Biochemist: The target is a peroxiredoxin from Pseudomonadota.

Target sequence: MDLLMIVSTPKAEPIALGLAGAAGRSGVEWGVFFTNDGVKALASADLVAALSSATISIACQDSWQHHMGEVRCPVELGSQTNNSLAVADAAKIVSL

Starting binder: SDDKIRRVRVQVGGETFDITIKKKDKKIFIKVPSPDSDLSADTLVAILELLIYKSENYSAEEIAKMLKEELGEPVTIEVDD

Here is the predicted structure of the unmutated complex.
């Protein structure tokens, strides 16, 4: 994987969306891991639609439950183990 | 100079973006500090796109020129190793 984004704040939503667009234009293989307050960025329909082009899109299960409760998550739920594996596979990691 | 940690300050249109780049185990880690203000997301994306894909092959001066051409605004880049 060429690029992994780690989204830790909802304020990062427009940045994650813009970088997803840039990755698509450049033919870059990219993924996203959502953690902490960053899971709230998945309320953006535009961002969720962009994730269809990602190699992986995972939200931390504990973070999702804490912030969103019973709301259905639009992406796969995972753990810090999934994050560690994604980091190990990525050439570049951007923390937002 | 030390290749492990590099701090990049980019000034565009009166906004300042402080970005940390770490090189470890042949990986590049880029940290964007949480914005305390409503910094322009489009400008930050333009900066990050160049830092992610161009920084290995271009000097800070060359990257500043690319940003200026893309954004149409004066750009200053300071790198602190």
């Amino acid at each position: 994987m060429d690029l992994l984004m780690i989204v830790s704040t909802p304020k990062a939503e427009p940045i994650a969306l813009g970088l997803a667009g840039a990755a698509g234009r450049s033919g870059v293989e990219w993924g996203v891991f959502f953690t902490n307050d960053g899971v709230k960025a998945l309320a953006s329909a535009d961002l969720v639609a962009a994730l269809s082009s990602a190699t992986i899109s995972i939200a931390c299960q504990d973070s999702w439950q804490h912030h969103m409760g019973e709301v259905r998550c639009p992406v796969e739920l995972g753990s810090q183990t999934n994050n560690s594996l994604a980091v190990a596979d990525a050439a570049k990691i951007v923390s937002l | 100079s030390d290749d492990k940690i590099r701090r990049v300050r980019v000034q565009v249109g009166g906004e300042t973006f402080d970005i940390t780049i770490k090189k470890k185990d042949k990986k590049i880690f880029i940290k964007v500090p949480s914005p305390d203000s409503d910094l322009s997301a489009d400008t930050l994306v333009a900066i990050l796109e160049l830092l992610i894909y161009k920084s290995e092959n271009y000097s800070a001066e060359e990257i500043a020129k690319m940003l200026k051409e893309e954004l149409g605004e004066p750009v200053t880049i300071e790198v602190d190793d």

Structural biologist: Every structure and effect on binding here is a computed estimate, presumably a sensible one, and none is a measurement.

Biochemist: What does Ile52Arg do in the binder's first helix?

Structural biologist: It ranks far worse than the starting design. Ile52 rests against the target's Leu3 and Val94 and makes a backbone hydrogen bond to its Lys92. Arginine keeps only a contact with Lys92. A long, charged side chain probably suits this hydrophobic patch poorly, especially beside another positive charge.

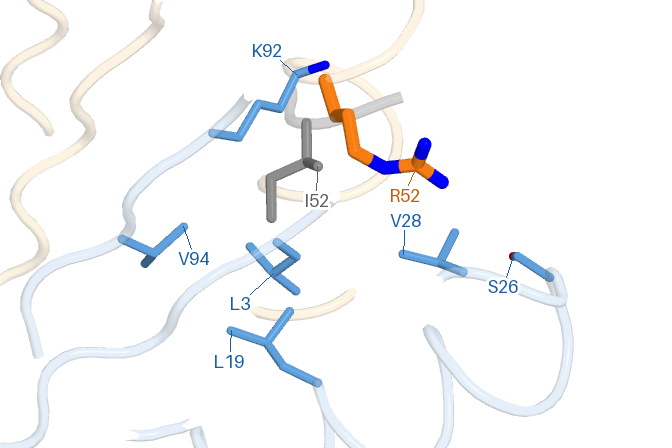
Ile52Arg near the target's Leu3, Lys92 and Val94, with the old side chain gray, the new one orange and target residues blue. Here and below, any dashes link polar atoms that lie close in one sampled model; the discussion ignores those that don't recur across predictions.

Biochemist: And Lys27Ile, in the binder's third strand?

Structural biologist: That mutant underperforms in silico. Lys27 hydrogen-bonds to the backbone of the target's Val87, Ala88 and Ala90, and lies against Ala88 and Ile93. Isoleucine merely grazes the target's Ala91, presumably lacking both the reach and the amino group to engage those carbonyls.

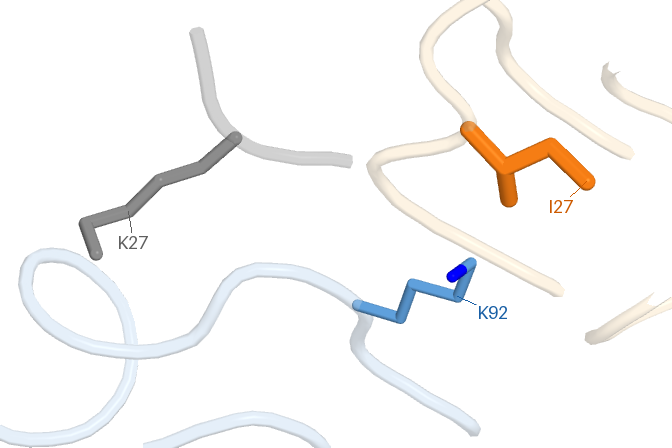
Lys27Ile near the target's Lys92, with the old binder laid onto the new pose.

Biochemist: What about Ile52Leu?

Structural biologist: It ranks about level, so the starting sequence remains the working design. Leucine preserves the contacts with the target's Leu3 and Val94 and the backbone bond to Lys92. Either aliphatic shape seems to fit.

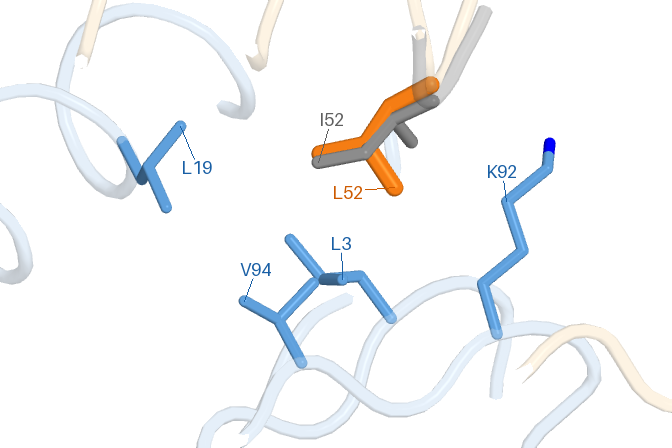
Ile52Leu with the target's Leu3, Leu19, Lys92 and Val94.

Biochemist: Does Glu69Lys matter, in the binder's second helix?

Structural biologist: The ranking hardly moves, and the substitution is dropped. Neither residue makes a lasting contact with the target, which likely explains why reversing the charge is tolerated.

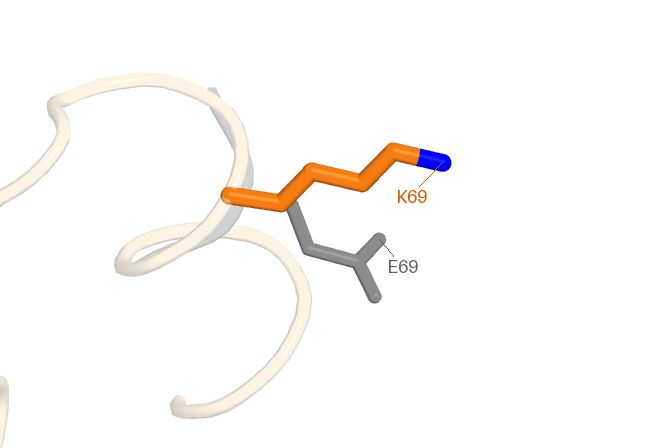
Glu69Lys, with no target residue close enough to draw.

Biochemist: How does Leu48Phe fare, in the first helix?

Structural biologist: It is predicted to bind much more weakly. Leu48 sits against the target's Leu19, whereas phenylalanine meets Ile15 instead, as the binder's Pro35 now does too. The ring is hydrophobic, but may be the wrong shape for leucine's place against the target helix.

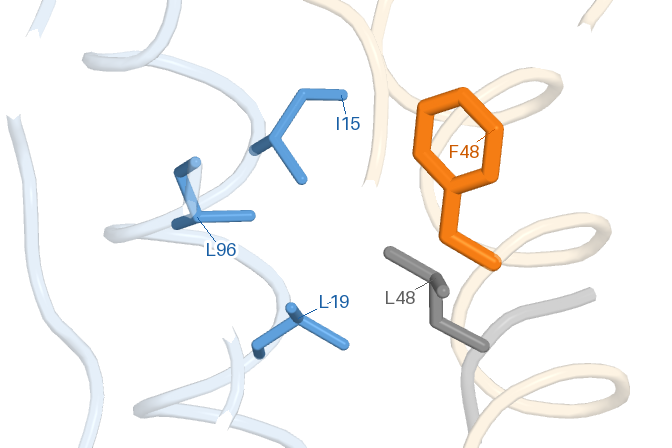
Leu48Phe with the target's Ile15, Leu19 and Leu96.

Biochemist: What happens with Pro35Ile, in the loop after the third strand?

Structural biologist: It outperforms the start in silico and becomes the working design. Proline touches only the target's Lys11, while isoleucine also reaches Ile15, plausibly burying more hydrophobic surface. Elsewhere, the binder's Tyr53 gains a contact with the target's Lys92, although Ile52 loses its backbone bond there and Glu49 loses the target's Ala22 and a salt bridge to Arg25.

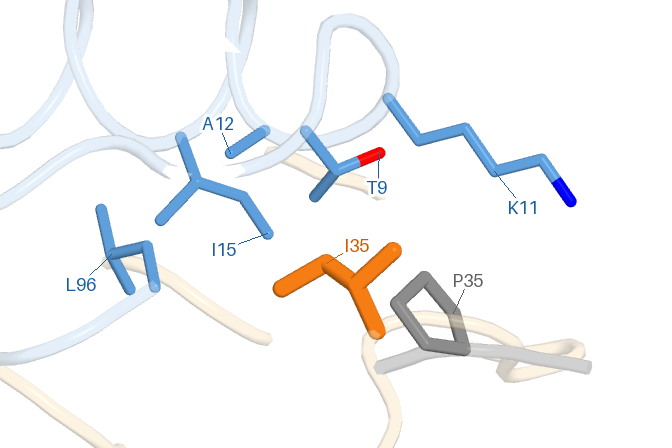
Pro35Ile with the target's Thr9, Lys11, Ala12, Ile15 and Leu96.

Biochemist: And Ile30Ala, in the third strand?

Structural biologist: It ranks about the same as the working design and is not kept. Alanine retains the backbone hydrogen bonds to the target's Ile93 and Ser95 and still touches Val94, while a few contacts shift elsewhere. The strand pairing appears to matter more than side-chain bulk.

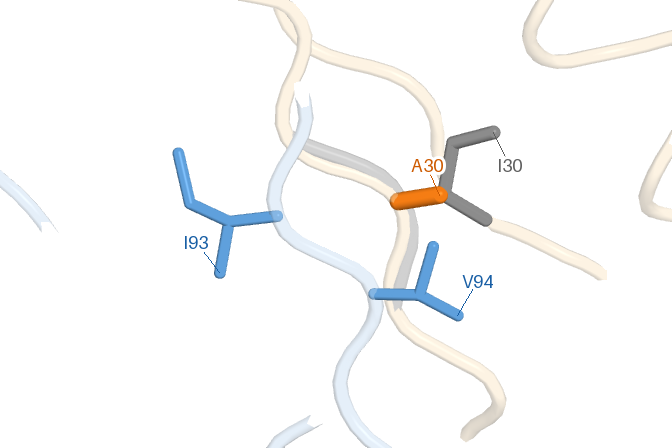
Ile30Ala with the target's Ile93 and Val94.

Biochemist: What about Ile30Val?

Structural biologist: Again the ranking is essentially unchanged, and Ile30 stays. Valine makes the same backbone bonds and contact with the target's Val94, consistent with an undemanding position.

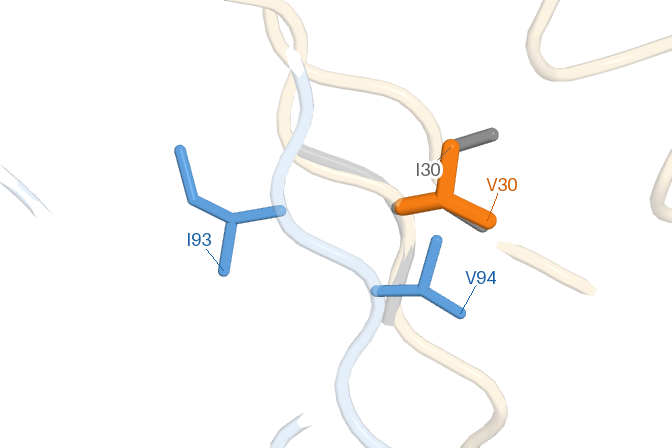
Ile30Val with the target's Ile93 and Val94.

Biochemist: What does Ile28Leu do, in the same strand?

Structural biologist: This mutant is predicted to bind more tightly, and it becomes the working design, with Ile35 retained. Both residues pair through their backbone with the target's Ala91 and Ile93 and lean against Lys92. The contacts don't explain the gain, though leucine may fit the lysine's hydrocarbon stem better.

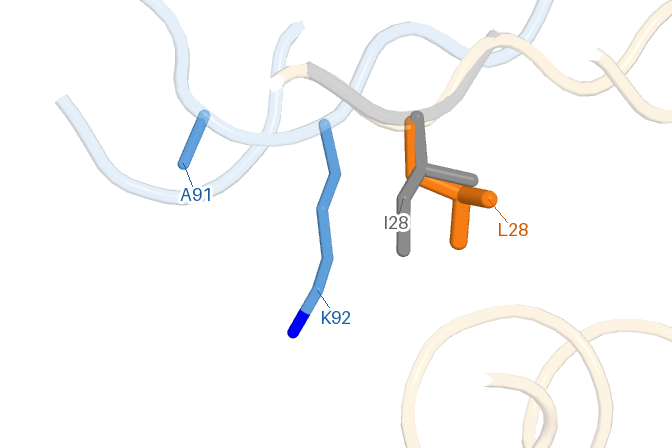
Ile28Leu with the target's Ala91 and Lys92.

Biochemist: How about Ile52Tyr?

Structural biologist: It ranks far lower. In the working design, Ile52 nestles against the target's Leu19 and Val94. Tyrosine gives up both, instead touching Leu3 and Lys92 and hydrogen-bonding to the target's Asp2 and Lys92. Those bonds apparently cannot replace a compact hydrophobic fit, which arginine also lacks.

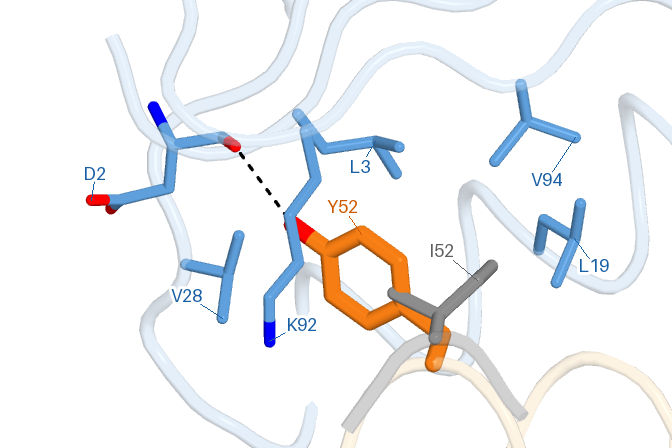
Ile52Tyr with the target's Asp2, Leu3, Leu19, Val28, Lys92 and Val94.

Biochemist: And Leu28Phe?

Structural biologist: Phenylalanine underperforms leucine in silico. The backbone pairing and the contact with the target's Lys92 both persist, so the cause is unclear. The rigid ring may simply fit less comfortably.

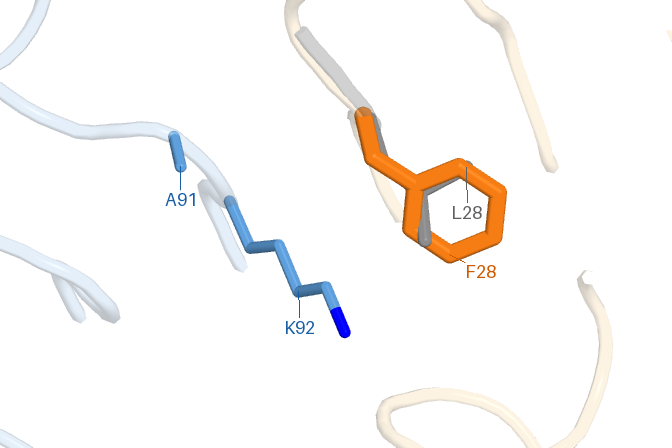
Leu28Phe with the target's Ala91 and Lys92.

Biochemist: What comes of Glu56Ala, in the loop after the first helix?

Structural biologist: It ranks worse. Glu56 only brushes the target's Lys92, and alanine has no stable contact. The binder's Val32 also loses the target's Leu96, and its Asp36 loses a salt bridge to the target's Lys11. A negative charge near Lys92 may help even without close contact.

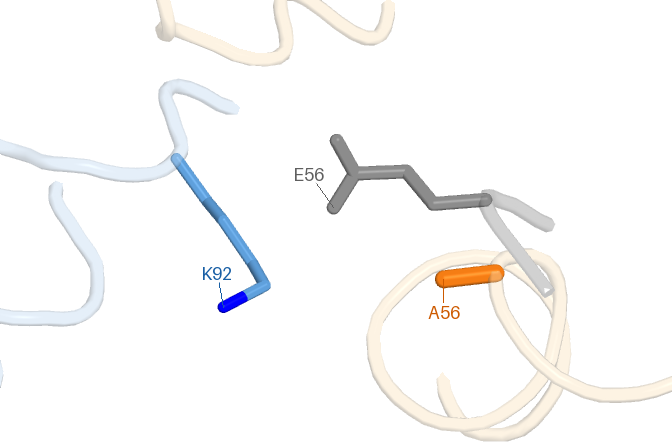
Glu56Ala with the target's Lys92.

Biochemist: What about Leu44Gln, in the first helix?

Structural biologist: Predicted binding is about the same, so Leu44 stays. Glutamine still lies against the target's Ile15. Its methylenes may supply enough contact while the amide remains exposed to water.

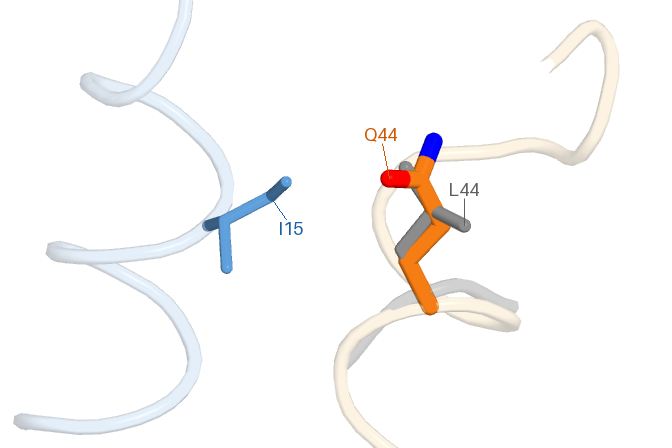
Leu44Gln with the target's Ile15.

Biochemist: And Glu56Asp?

Structural biologist: It ranks on a par with the working design, which keeps Glu56. Like alanine, aspartate loses the faint contact with the target's Lys92, but it preserves the charge. That suggests charge counts for more than reach here.

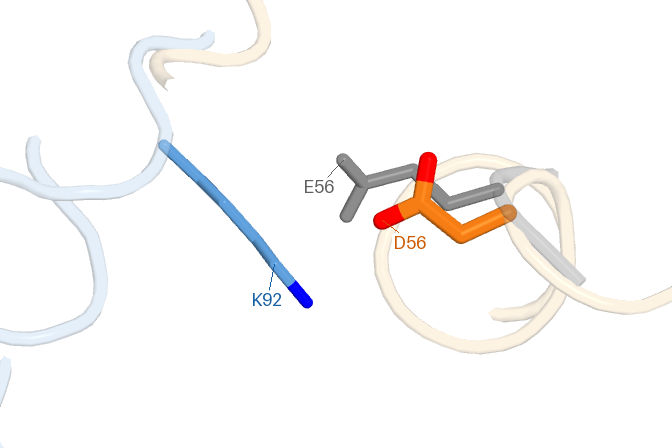
Glu56Asp with the target's Lys92.

Biochemist: How does Leu28Lys do?

Structural biologist: It is predicted to bind more weakly. The backbone bonds to the target's Ala91 and Ile93 survive, but the contact with Lys92 goes. Repulsion between the two lysines is a plausible reason.

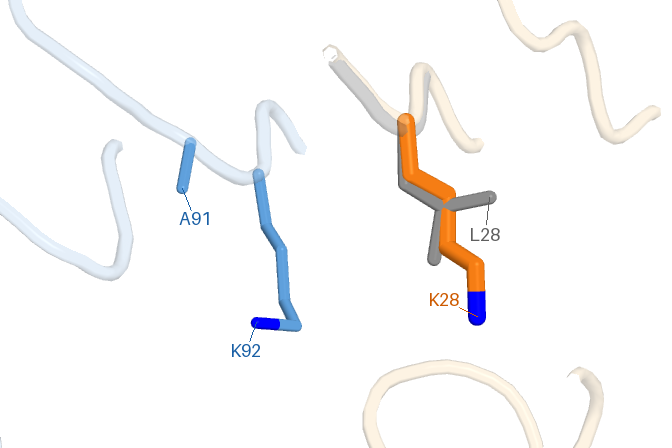
Leu28Lys with the target's Ala91 and Lys92.

Biochemist: What about Phe29Pro, next along the strand?

Structural biologist: The mutant ranks far worse, and its placement on the target is too uncertain to read contacts from. Phe29 normally covers the target's Val87 and Ile93. Proline removes that aromatic surface, and its constrained backbone, with no amide hydrogen, probably distorts the pairing strand. The two effects cannot be separated here.

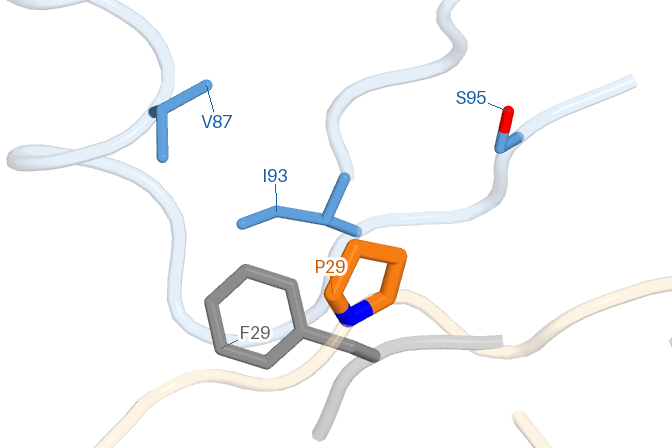
Phe29Pro with the target's Val87, Ile93 and Ser95.

Biochemist: Does Glu49Asp change anything, in the first helix?

Structural biologist: It ranks neither appreciably higher nor lower, and is left out. Glu49 touches the target's Ala22 in the working design, while the shorter aspartate only skims Ala22 and Leu19. Some binder loop contacts rearrange, and the Asp36 salt bridge to the target's Lys11 disappears. Neither that bridge nor close contact at position 49 looks essential.

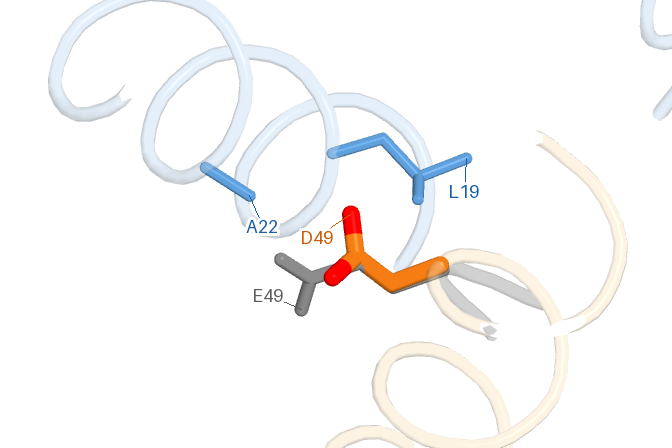
Glu49Asp with the target's Leu19 and Ala22.

Biochemist: And Leu48Lys?

Structural biologist: It underperforms by a wide margin in silico. Like phenylalanine, lysine trades the target's Leu19 for Ile15. The binder's Ile35 and Ala41 also lose the target's Lys11 and Pro14, respectively. Both replacements point to the fit against Leu19 as important, and lysine probably adds the cost of burying a charge.

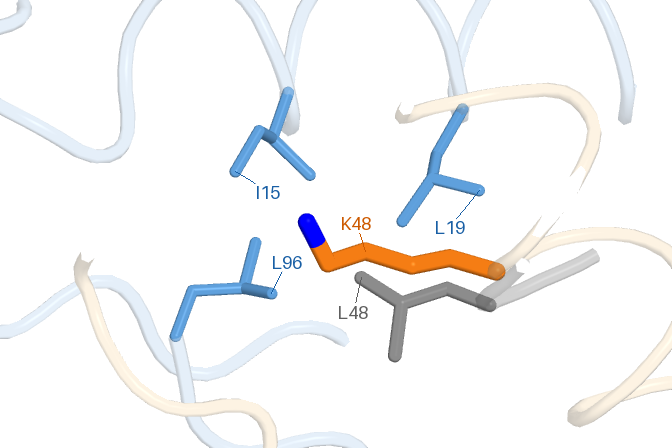
Leu48Lys with the target's Ile15, Leu19 and Leu96.

Biochemist: Which design comes out best overall?

Structural biologist: The one carrying Pro35Ile and Ile28Leu. It ranks far better than the start, and its interface is confidently predicted.

Final binder: SDDKIRRVRVQVGGETFDITIKKKDKKLFIKVPSIDSDLSADTLVAILELLIYKSENYSAEEIAKMLKEELGEPVTIEVDD

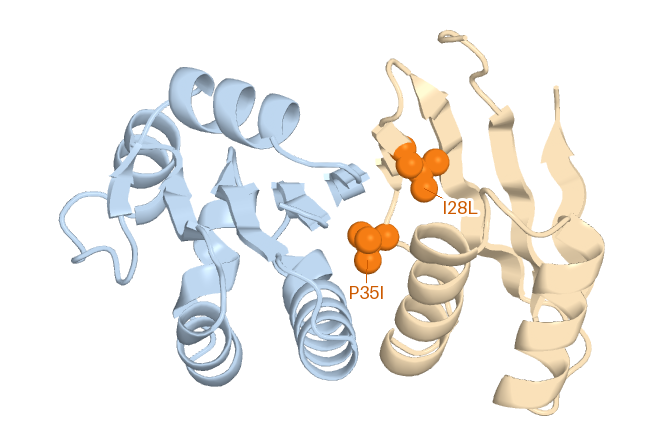
The final complex, with the target pale blue, the binder pale orange and the side chains that differ from the start as orange spheres.

Biochemist: So what does this target want from a binder?

Structural biologist: The predictions favor a strand that pairs with the target's Ala91, Ile93 and Ser95 through binder positions 28, 30 and 32. Along it, they favor Lys27 to reach the target's backbone around Ala88, leucine at 28 beside the target's Lys92, and Phe29 over its Val87 and Ile93. Position 30 accepts smaller side chains.

The binder's first helix and the preceding loop cover a hydrophobic surface. There, the predictions favor isoleucine at 35 against the target's Ile15, leucine at 48 against its Leu19, and isoleucine or leucine at 52 against its Val94. An acidic residue at 56 also seems helpful, while 44, 49 and 69 tolerate the substitutions tried. What to avoid, by these predictions, is proline at 29, losing the lysine at 27, and aromatic or positively charged side chains at 28, 48 and 52.